# Reading a nanobody interface on a YacP-like NYN domain

The starting design is a 125-residue nanobody, modelled with all three of its CDR loops against a YacP-like NYN domain-containing protein from Rubritalea. Structures and effects on binding are all computed here, not measured.

Target sequence: MQSILIVDGHSAIFATEYLLQLHRDNPGMARTELHRELTRFQDTSSYAVVLVFDGKGHDRDQPLRGEEDIMVIYSKTGETADTVIERLAARFADKYQLVVASNDRMVLDCVSAFGATPSSIRSMWAMIDHY

Starting design: QVQLVESGGGSVQAGGSLRLSCAASGQTLIFLLVGWFRQAPGKEREGVAALQAALDYTYYADSVKGRFTVSLDNAKNTVYLQMNSLKPEDTALYYCAAGNYDGDLPWTPSTYRYWGQGTQVTVSA

A model of the two together, with the target as the first chain:
């Protein structure tokens, strides 16, 4: 069964001190740095990574060409990143070994109820550091 | 790296049907936005249909709504465009494209990082 890490991008940035500081200076740089770290994890593990953001920042952060890349989802107008994450867990927790990383307790409770493995952002980084 | 290979194009009479395939390697398509675009000679490239299969979101251009259906076979990592009730104005080179999902920009080509080489569809009167 394929392992998938779904990351709440807002949680990851705001719970990680150096990313939060980058975000305060330039939100696009924080997203880019988070993307780079998660790409490294995907490249060195058996996980596929899905990174989820609210959609309001799309035009500021163009993806780099030619590099191995993780999957990114920006929520559409009228939805939130939380809703997207909960939908993915509802549909796929029984088909994949699904780990959801977020610091939003309501999100973690919801995805856990669907059978996904909840993780704090601190726990996510601890797992990633093993690789 | 995602590599996309289209197939299924050809010539058909008006009113006929074709099914285009877009087979992918490198990444699973289920979490990506997959779009079908087309370009006729002398015209700008236009979006036709798009799918985010994991979220079950579909998008269709008004000109094809009700006639075209986009779908994914996850086991084969292949997206299909079923084209029914074809018209001469559907004649074009059809491209499959994949990129990170942005539900507000399914028709913007820069949303799509990976592109196939295209497959020709010709509909005669």
């Amino acid at each position: 069964m394929q392992s998938i890490l779904i990351v709440d991008g807002h949680s990851a940035i705001f719970a990680t001190e150096y990313l939060l500081q980058l975000h305060r200076d330039n939100p696009g740089m924080a997203r880019t740095e988070l993307h780079r770290e998660l790409t490294r994890f995907q490249d060195t593990s058996s996980y596929a990574v899905v990174l989820v953001f609210d959609g309001k920042g799309h035009d500021r952060d163009q993806p780099l060409r030619g590099e191995e890349d993780i999957m990114v989802i920006y929520s559409k107008t009228g939805e939130t990143a939380d809703t997207v994450i909960e939908r993915l867990a509802a549909r796929f927790a029984d088909k994949y070994q699904l780990v959801v990383a977020s610091n939003d307790r309501m999100v973690l409770d919801c995805v856990s109820a669907f059978g996904a493995t909840p993780s704090s952002i601190r726990s996510m980084w601890a797992m990633i550091d093993h690789y | 790296q995602v590599q996309l290979v289209e197939s299924g194009g050809g010539s058909v009479q008006a009113g006929g049907s074709l099914r285009l395939s877009c087979a992918a390697s490198g990444q699973t398509l289920i979490f990506l936005l997959v779009g079908w675009f087309r370009q006729a000679p002398g015209k700008e490239r236009e979006g036709v249909a798009a799918l985010q299969a994991a979220l079950d979101y579909t998008y269709y251009a008004d000109s094809v709504k009700g006639r075209f259906t986009v779908s994914l076979d996850n086991a084969k990592n292949t997206v299909y465009l079923q084209m029914n009730s074809l018209k001469p104005e559907d004649t074009a080179l059809y491209y499959c494209a994949a990129g990170n999902y942005d539900g507000d920009l399914p028709w913007t080509p820069s949303t799509y990082r990976y592109w196939g080489q295209g497959t020709q569809v010709t509909v005669s009167a």

Positions run sequentially along each chain rather than by an antibody scheme. In the binder's CDR1, F31 nestles among target I4, V50, M71, L88 and F92. CDR2 lies along the target helix bearing V84, R87, L88 and R91. In CDR3, Y101 pairs backbone to backbone with target strand residues V72 and Y74, while R113 forms a salt bridge with target D69.

Every replacement is in the binder. Each design is built from and compared with the reference, the best design so far, initially the starting one.

## Design 1

Q: Is N to P at position 100, with D to P at position 102, likely to strengthen binding?

A: Yes, likely, and this design becomes the reference. P100 still rests against target V72 but lacks the asparagine's hydrogen bond to its backbone. D102 leans on target Y74, whereas P102 only grazes H58, P63 and Y74. Binder Q1 gains a hydrogen bond to target D69, but R113 loses its salt bridge there. The contacts hardly explain the gain. The prolines may stiffen CDR3 around Y101, though neither can be credited alone.

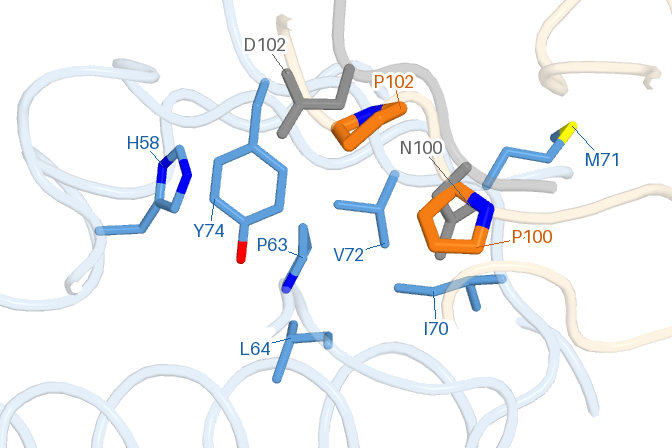
N to P at position 100 and D to P at position 102 near target P63, V72 and Y74, with old side chains gray, new ones orange and target residues blue. Dashes in these pictures mark polar contacts in a single prediction; some don't hold up in repeat predictions, and the text doesn't count them.

## Design 2

Q: Assume L to I at position 55 is introduced. Is binding predicted to drop?

A: Yes, it is predicted to drop sharply. Isoleucine keeps leucine's contacts with target I73, V84 and L88 and its backbone hydrogen bond to R87. However, the pose shifts: some new contacts form, while binder Q1 and Q27 release target D69 and F31 leaves V50. Branching closer to the backbone may suit this hydrophobic patch poorly.

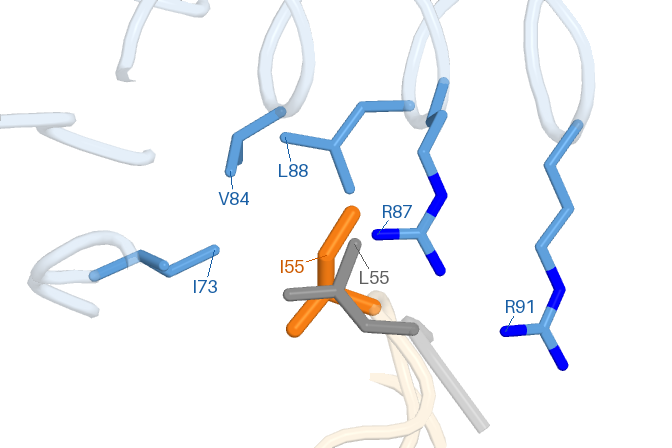
L to I at position 55, with target I73, V84, R87 and L88.

## Design 3

Q: What happens to binding with N in place of L at position 55?

A: It likely falls a long way, and the binder can no longer be placed reliably. Asparagine's polar amide is probably a poor substitute for leucine against the nonpolar target I73, V84 and L88.

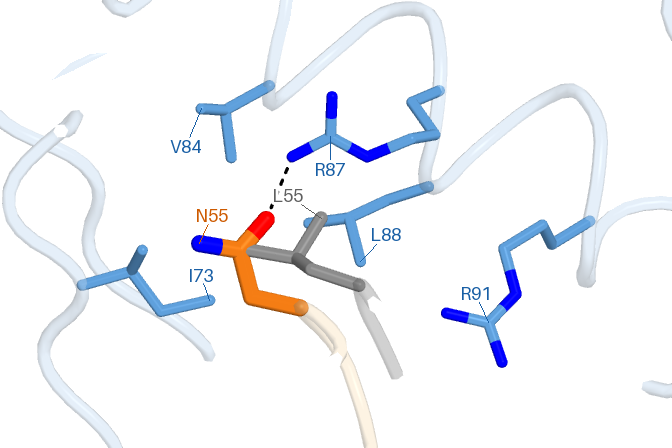
L to N at position 55, beside target I73, V84 and L88.

## Design 4

Q: I only have budget for predicted improvements. Does Y to F at position 57, with P to D at position 102, qualify?

A: It doesn't; predicted binding falls steeply, leaving the pose uncertain. Y57 lies against target K76 and R87 and hydrogen-bonds to E79 and R87, and phenylalanine lacks its hydroxyl. D102 removes one of the CDR3 prolines. Either replacement could be responsible.

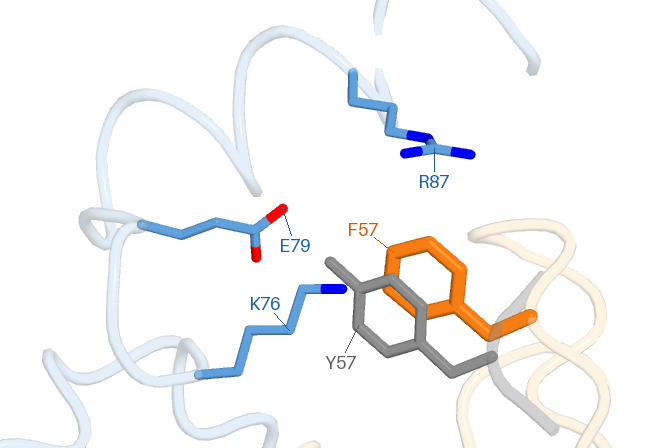
Y to F at position 57, near target K76, E79 and R87.

## Design 5

Q: Is P to F at position 100, with T to H at position 108, likely to strengthen binding?

A: No, it probably weakens it greatly, and no dependable pose emerges. P100 sits against target V72, where phenylalanine may be too bulky or free the loop too much. T108 has no lasting target contact, but its replacement cannot be ruled out.

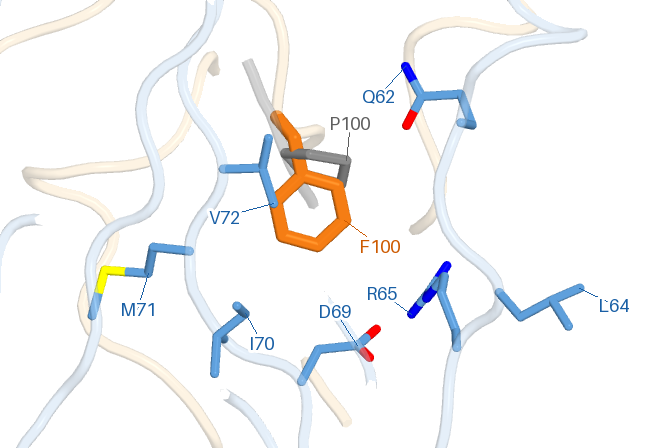
P to F at position 100, with target R65, I70, M71 and V72.

## Design 6

Q: Assume L to E at position 55 and S to Q at position 110 are introduced. Is binding predicted to drop?

A: Yes, heavily, and the modelled placement becomes unreliable. Glutamate brings a charge to where leucine meets target I73, V84 and L88. S110 does not consistently touch the target, so position 55 is the likelier cause, though this design cannot separate them.

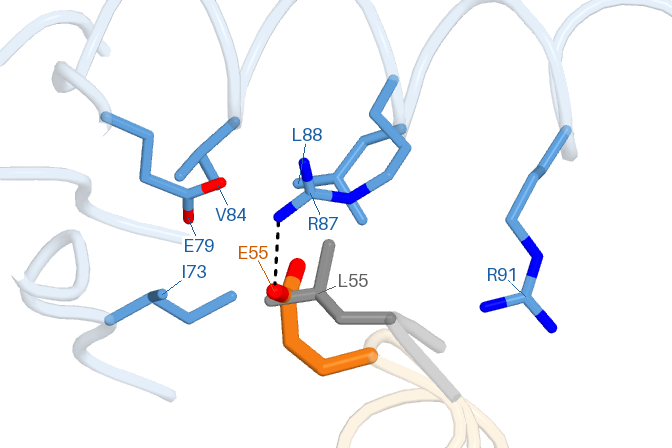
L to E at position 55, among target I73, V84, R87 and L88.

## Design 7

Q: What happens to binding with only L to E at position 55?

A: It likely plunges, again without a trustworthy pose, so this replacement is enough by itself. Target R87 and R91 are nearby, but their positive charges apparently cannot repay the cost of putting a carboxylate on a hydrophobic patch.

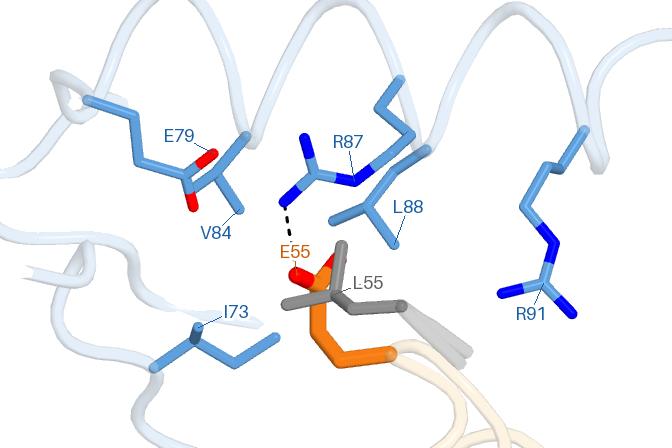
L to E at position 55 alone, with target V84, R87, L88 and R91.

## Design 8

Q: My budget covers only predicted gains. Does A to F at position 54, with P to T at position 102, qualify?

A: It doesn't; computed binding is far weaker and the pose unresolved. A54 touches target F92 and hydrogen-bonds to R91 through its backbone, so a large ring may crowd the helix. Threonine may also loosen CDR3, and the two effects cannot be told apart.

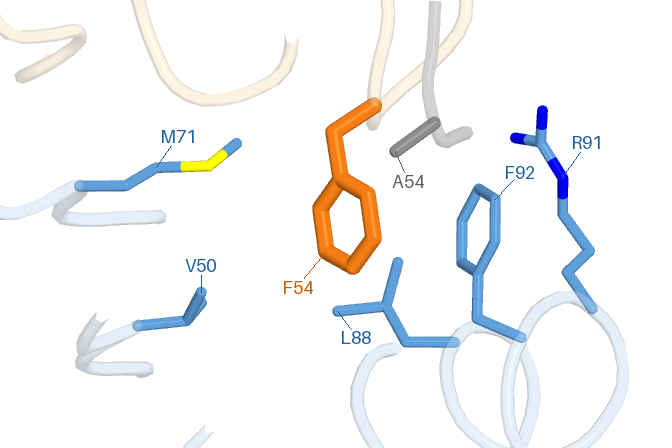
A to F at position 54, near target L88, R91 and F92.

## Design 9

Q: Is D to E at position 56 likely to strengthen binding?

A: Yes, likely. D56 only brushes target R91, whereas E56 lies along it and forms a salt bridge. The charge is unchanged, so the extra methylene probably supplies the reach and contact surface. This design becomes the reference, carrying E56, P100 and P102.

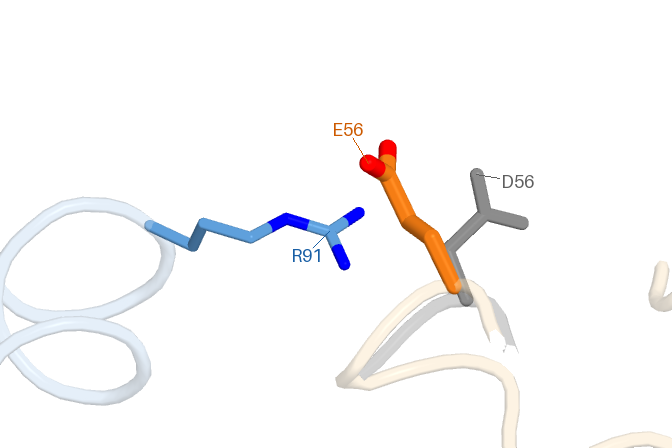
D to E at position 56, beside target R91.

## Design 10

Q: Assume G to T at position 103 is introduced. Is binding predicted to drop?

A: Yes, markedly, and the binder has no well-defined position. G103 skims target Y74, S75, K76 and T77. A side chain may not fit there, or the loop may need a backbone shape that glycine adopts most easily.

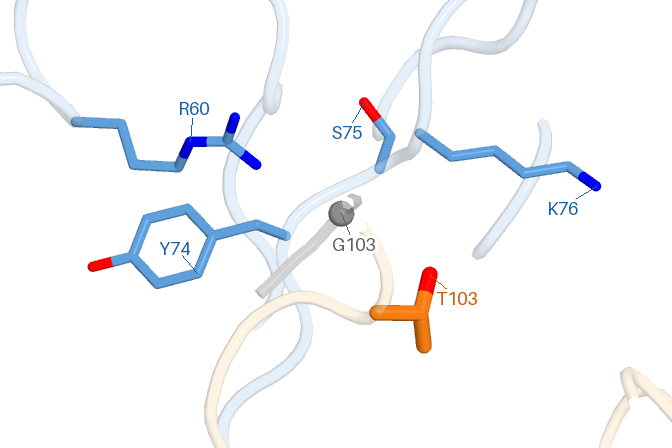
G to T at position 103, overlaid on the reference pose near target Y74, S75 and K76.

## Design 11

Q: What happens to binding with F to R at position 31 and Y to Q at position 114?

A: It likely drops far, with no credible pose. F31 occupies a hydrophobic pocket of target I4, V50, M71, L88, F92 and Y96, an unlikely home for charged arginine. Y114 hydrogen-bonds to target D69, which the shorter glutamine might not reach. Both replacements are suspects.

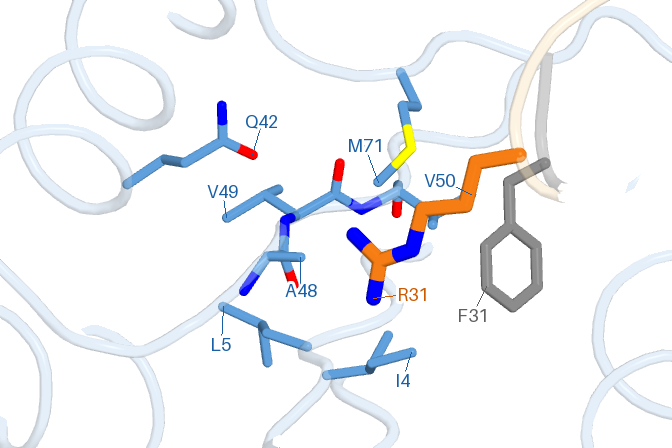
F to R at position 31, overlaid on the reference pose with target I4, V50 and M71.

## Design 12

Q: I can only afford variants expected to bind better. Does G to W at position 103, with R to K at position 113, qualify?

A: It doesn't; binding is expected to be much weaker, and the placement is doubtful. Tryptophan adds great bulk where glycine skims the target, consistent with threonine's result. R113 forms a salt bridge with target D69 and hydrogen-bonds to the E67 backbone. Lysine keeps the charge but offers fewer hydrogen-bonding options; its own effect is unknown.

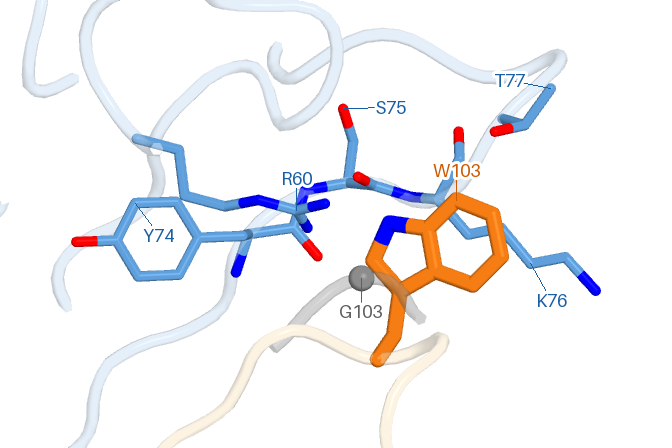
G to W at position 103, overlaid on the reference pose beside target Y74, S75, K76 and T77.

## Design 13

Q: Is Y to L at position 101, with P to Y at position 102, likely to strengthen binding?

A: No, it probably weakens it substantially. L101 keeps the backbone pairing with target V72 and Y74 but loses tyrosine's contact with I73. P102 has a backbone hydrogen bond to target R60; Y102 instead bonds to the R60 and Q62 backbones and rests on R60 and Y74. Binder N74 also loses its hydrogen bond to target Y96. The new contacts apparently do not offset the lost packing or loop rigidity.

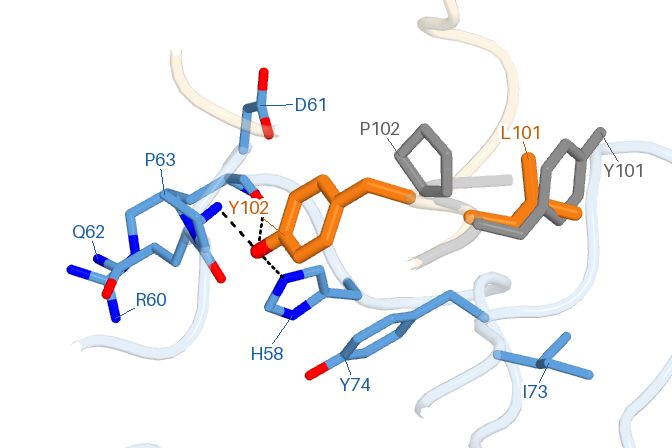
Y to L at position 101 and P to Y at position 102, with target R60, Q62, I73 and Y74.

## Design 14

Q: Assume L to Q at position 55 is introduced. Is binding predicted to drop?

A: Yes, severely, and no convincing pose remains. Glutamine is uncharged and longer than asparagine, yet still polar. Taken with the isoleucine result, this suggests that target I73, V84 and L88 call for both leucine's hydrophobicity and its shape.

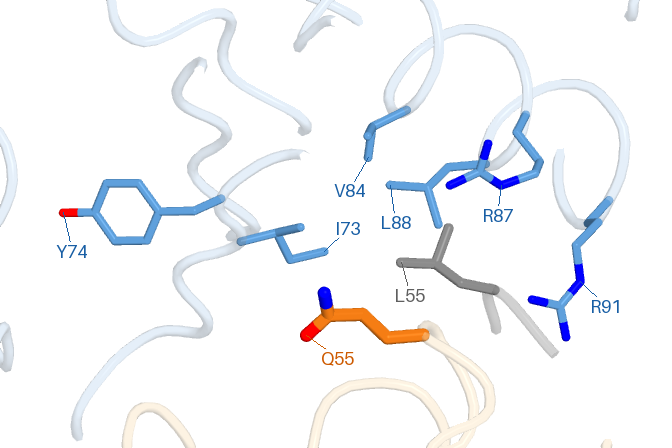
L to Q at position 55, near target I73, V84 and L88.

## Design 15

Q: What happens to binding with D to T at position 104?

A: It likely goes down a great deal, and the pose is uncertain. D104 makes no persistent target contact in the reference, so contacts do not explain this. Aspartate may help shape CDR3.

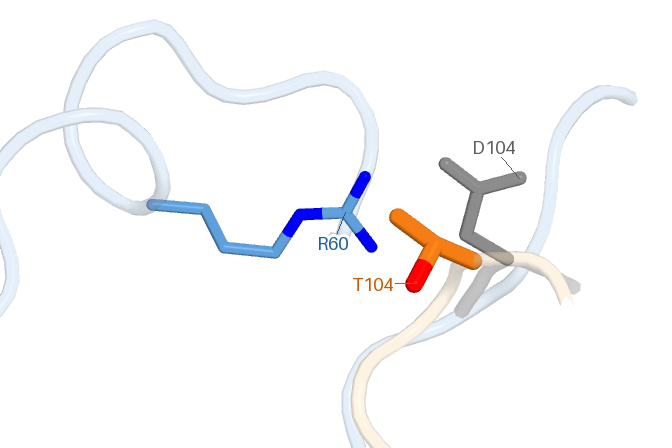
D to T at position 104, overlaid on the reference pose with target R60.

## Design 16

Q: I only have budget for predicted improvements. Does I to A at position 30, with D to N at position 104, qualify?

A: It doesn't; modelled binding falls far, without a reliable placement. I30 presses against target F92, which alanine may be too short to cover. Asparagine, like threonine, removes the charge at position 104. Either change could account for the loss.

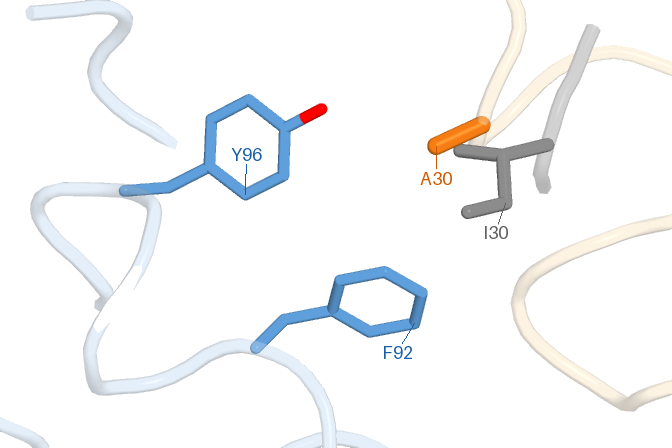
I to A at position 30, with target F92 and Y96.

## Design 17

Q: Is E to D at position 56, with P to S at position 102, likely to strengthen binding?

A: No, it probably weakens it considerably. D56 retains the salt bridge with target R91 but no longer lies along it. S102 trades proline's backbone hydrogen bond to target R60 for one to V72. Binder Q52 and Y57 gain contacts, but in CDR1, Q27, F31 and L32 lose theirs with target D69, L88 and M71, respectively. Undoing the gain of design 9 probably contributes, and serine may add to the loss.

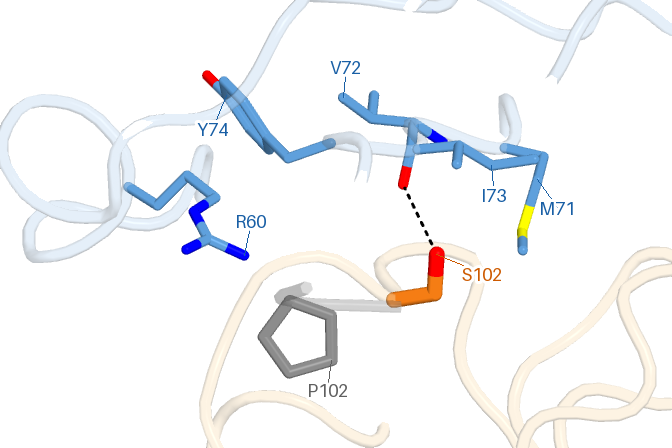
P to S at position 102, near target R60, V72 and Y74.

## The best design overall

Design 9 is the best, carrying D to E at position 56, N to P at position 100 and D to P at position 102. It is predicted to bind far better than the starting design, and its interface is modelled with confidence.

Final sequence: QVQLVESGGGSVQAGGSLRLSCAASGQTLIFLLVGWFRQAPGKEREGVAALQAALEYTYYADSVKGRFTVSLDNAKNTVYLQMNSLKPEDTALYYCAAGPYPGDLPWTPSTYRYWGQGTQVTVSA

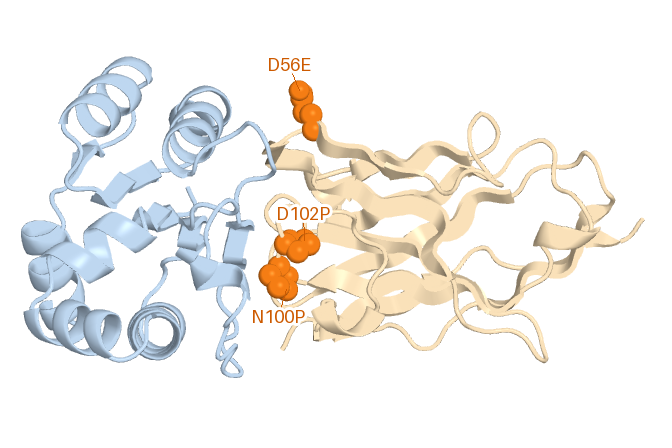
The whole final complex, with the target pale blue, the binder pale orange and side chains that differ from the start as orange spheres.

## What this target wants from a binder

The predictions favor a closely fitted hydrophobic core with polar contacts around it. The clearest preferences are leucine at binder position 55, against target I73, V84 and L88, and glutamate at 56, reaching target R91. In CDR3, they favor glycine at 103, aspartate at 104, and the proline pair at 100 and 102 flanking Y101, which joins the target's strand.

Binder F31 fills the nonpolar pocket, I30 and the small A54 meet target F92, and Y57 hydrogen-bonds to target E79 and R87. Binder R113 and Y114 hold target D69. These residues and Y101 are replaced only in pairs, so their individual importance is inferred.

The predictions argue against polar, charged or beta-branched side chains at position 55, against adding a side chain at 103, and against assuming that a residue without target contacts is free to change.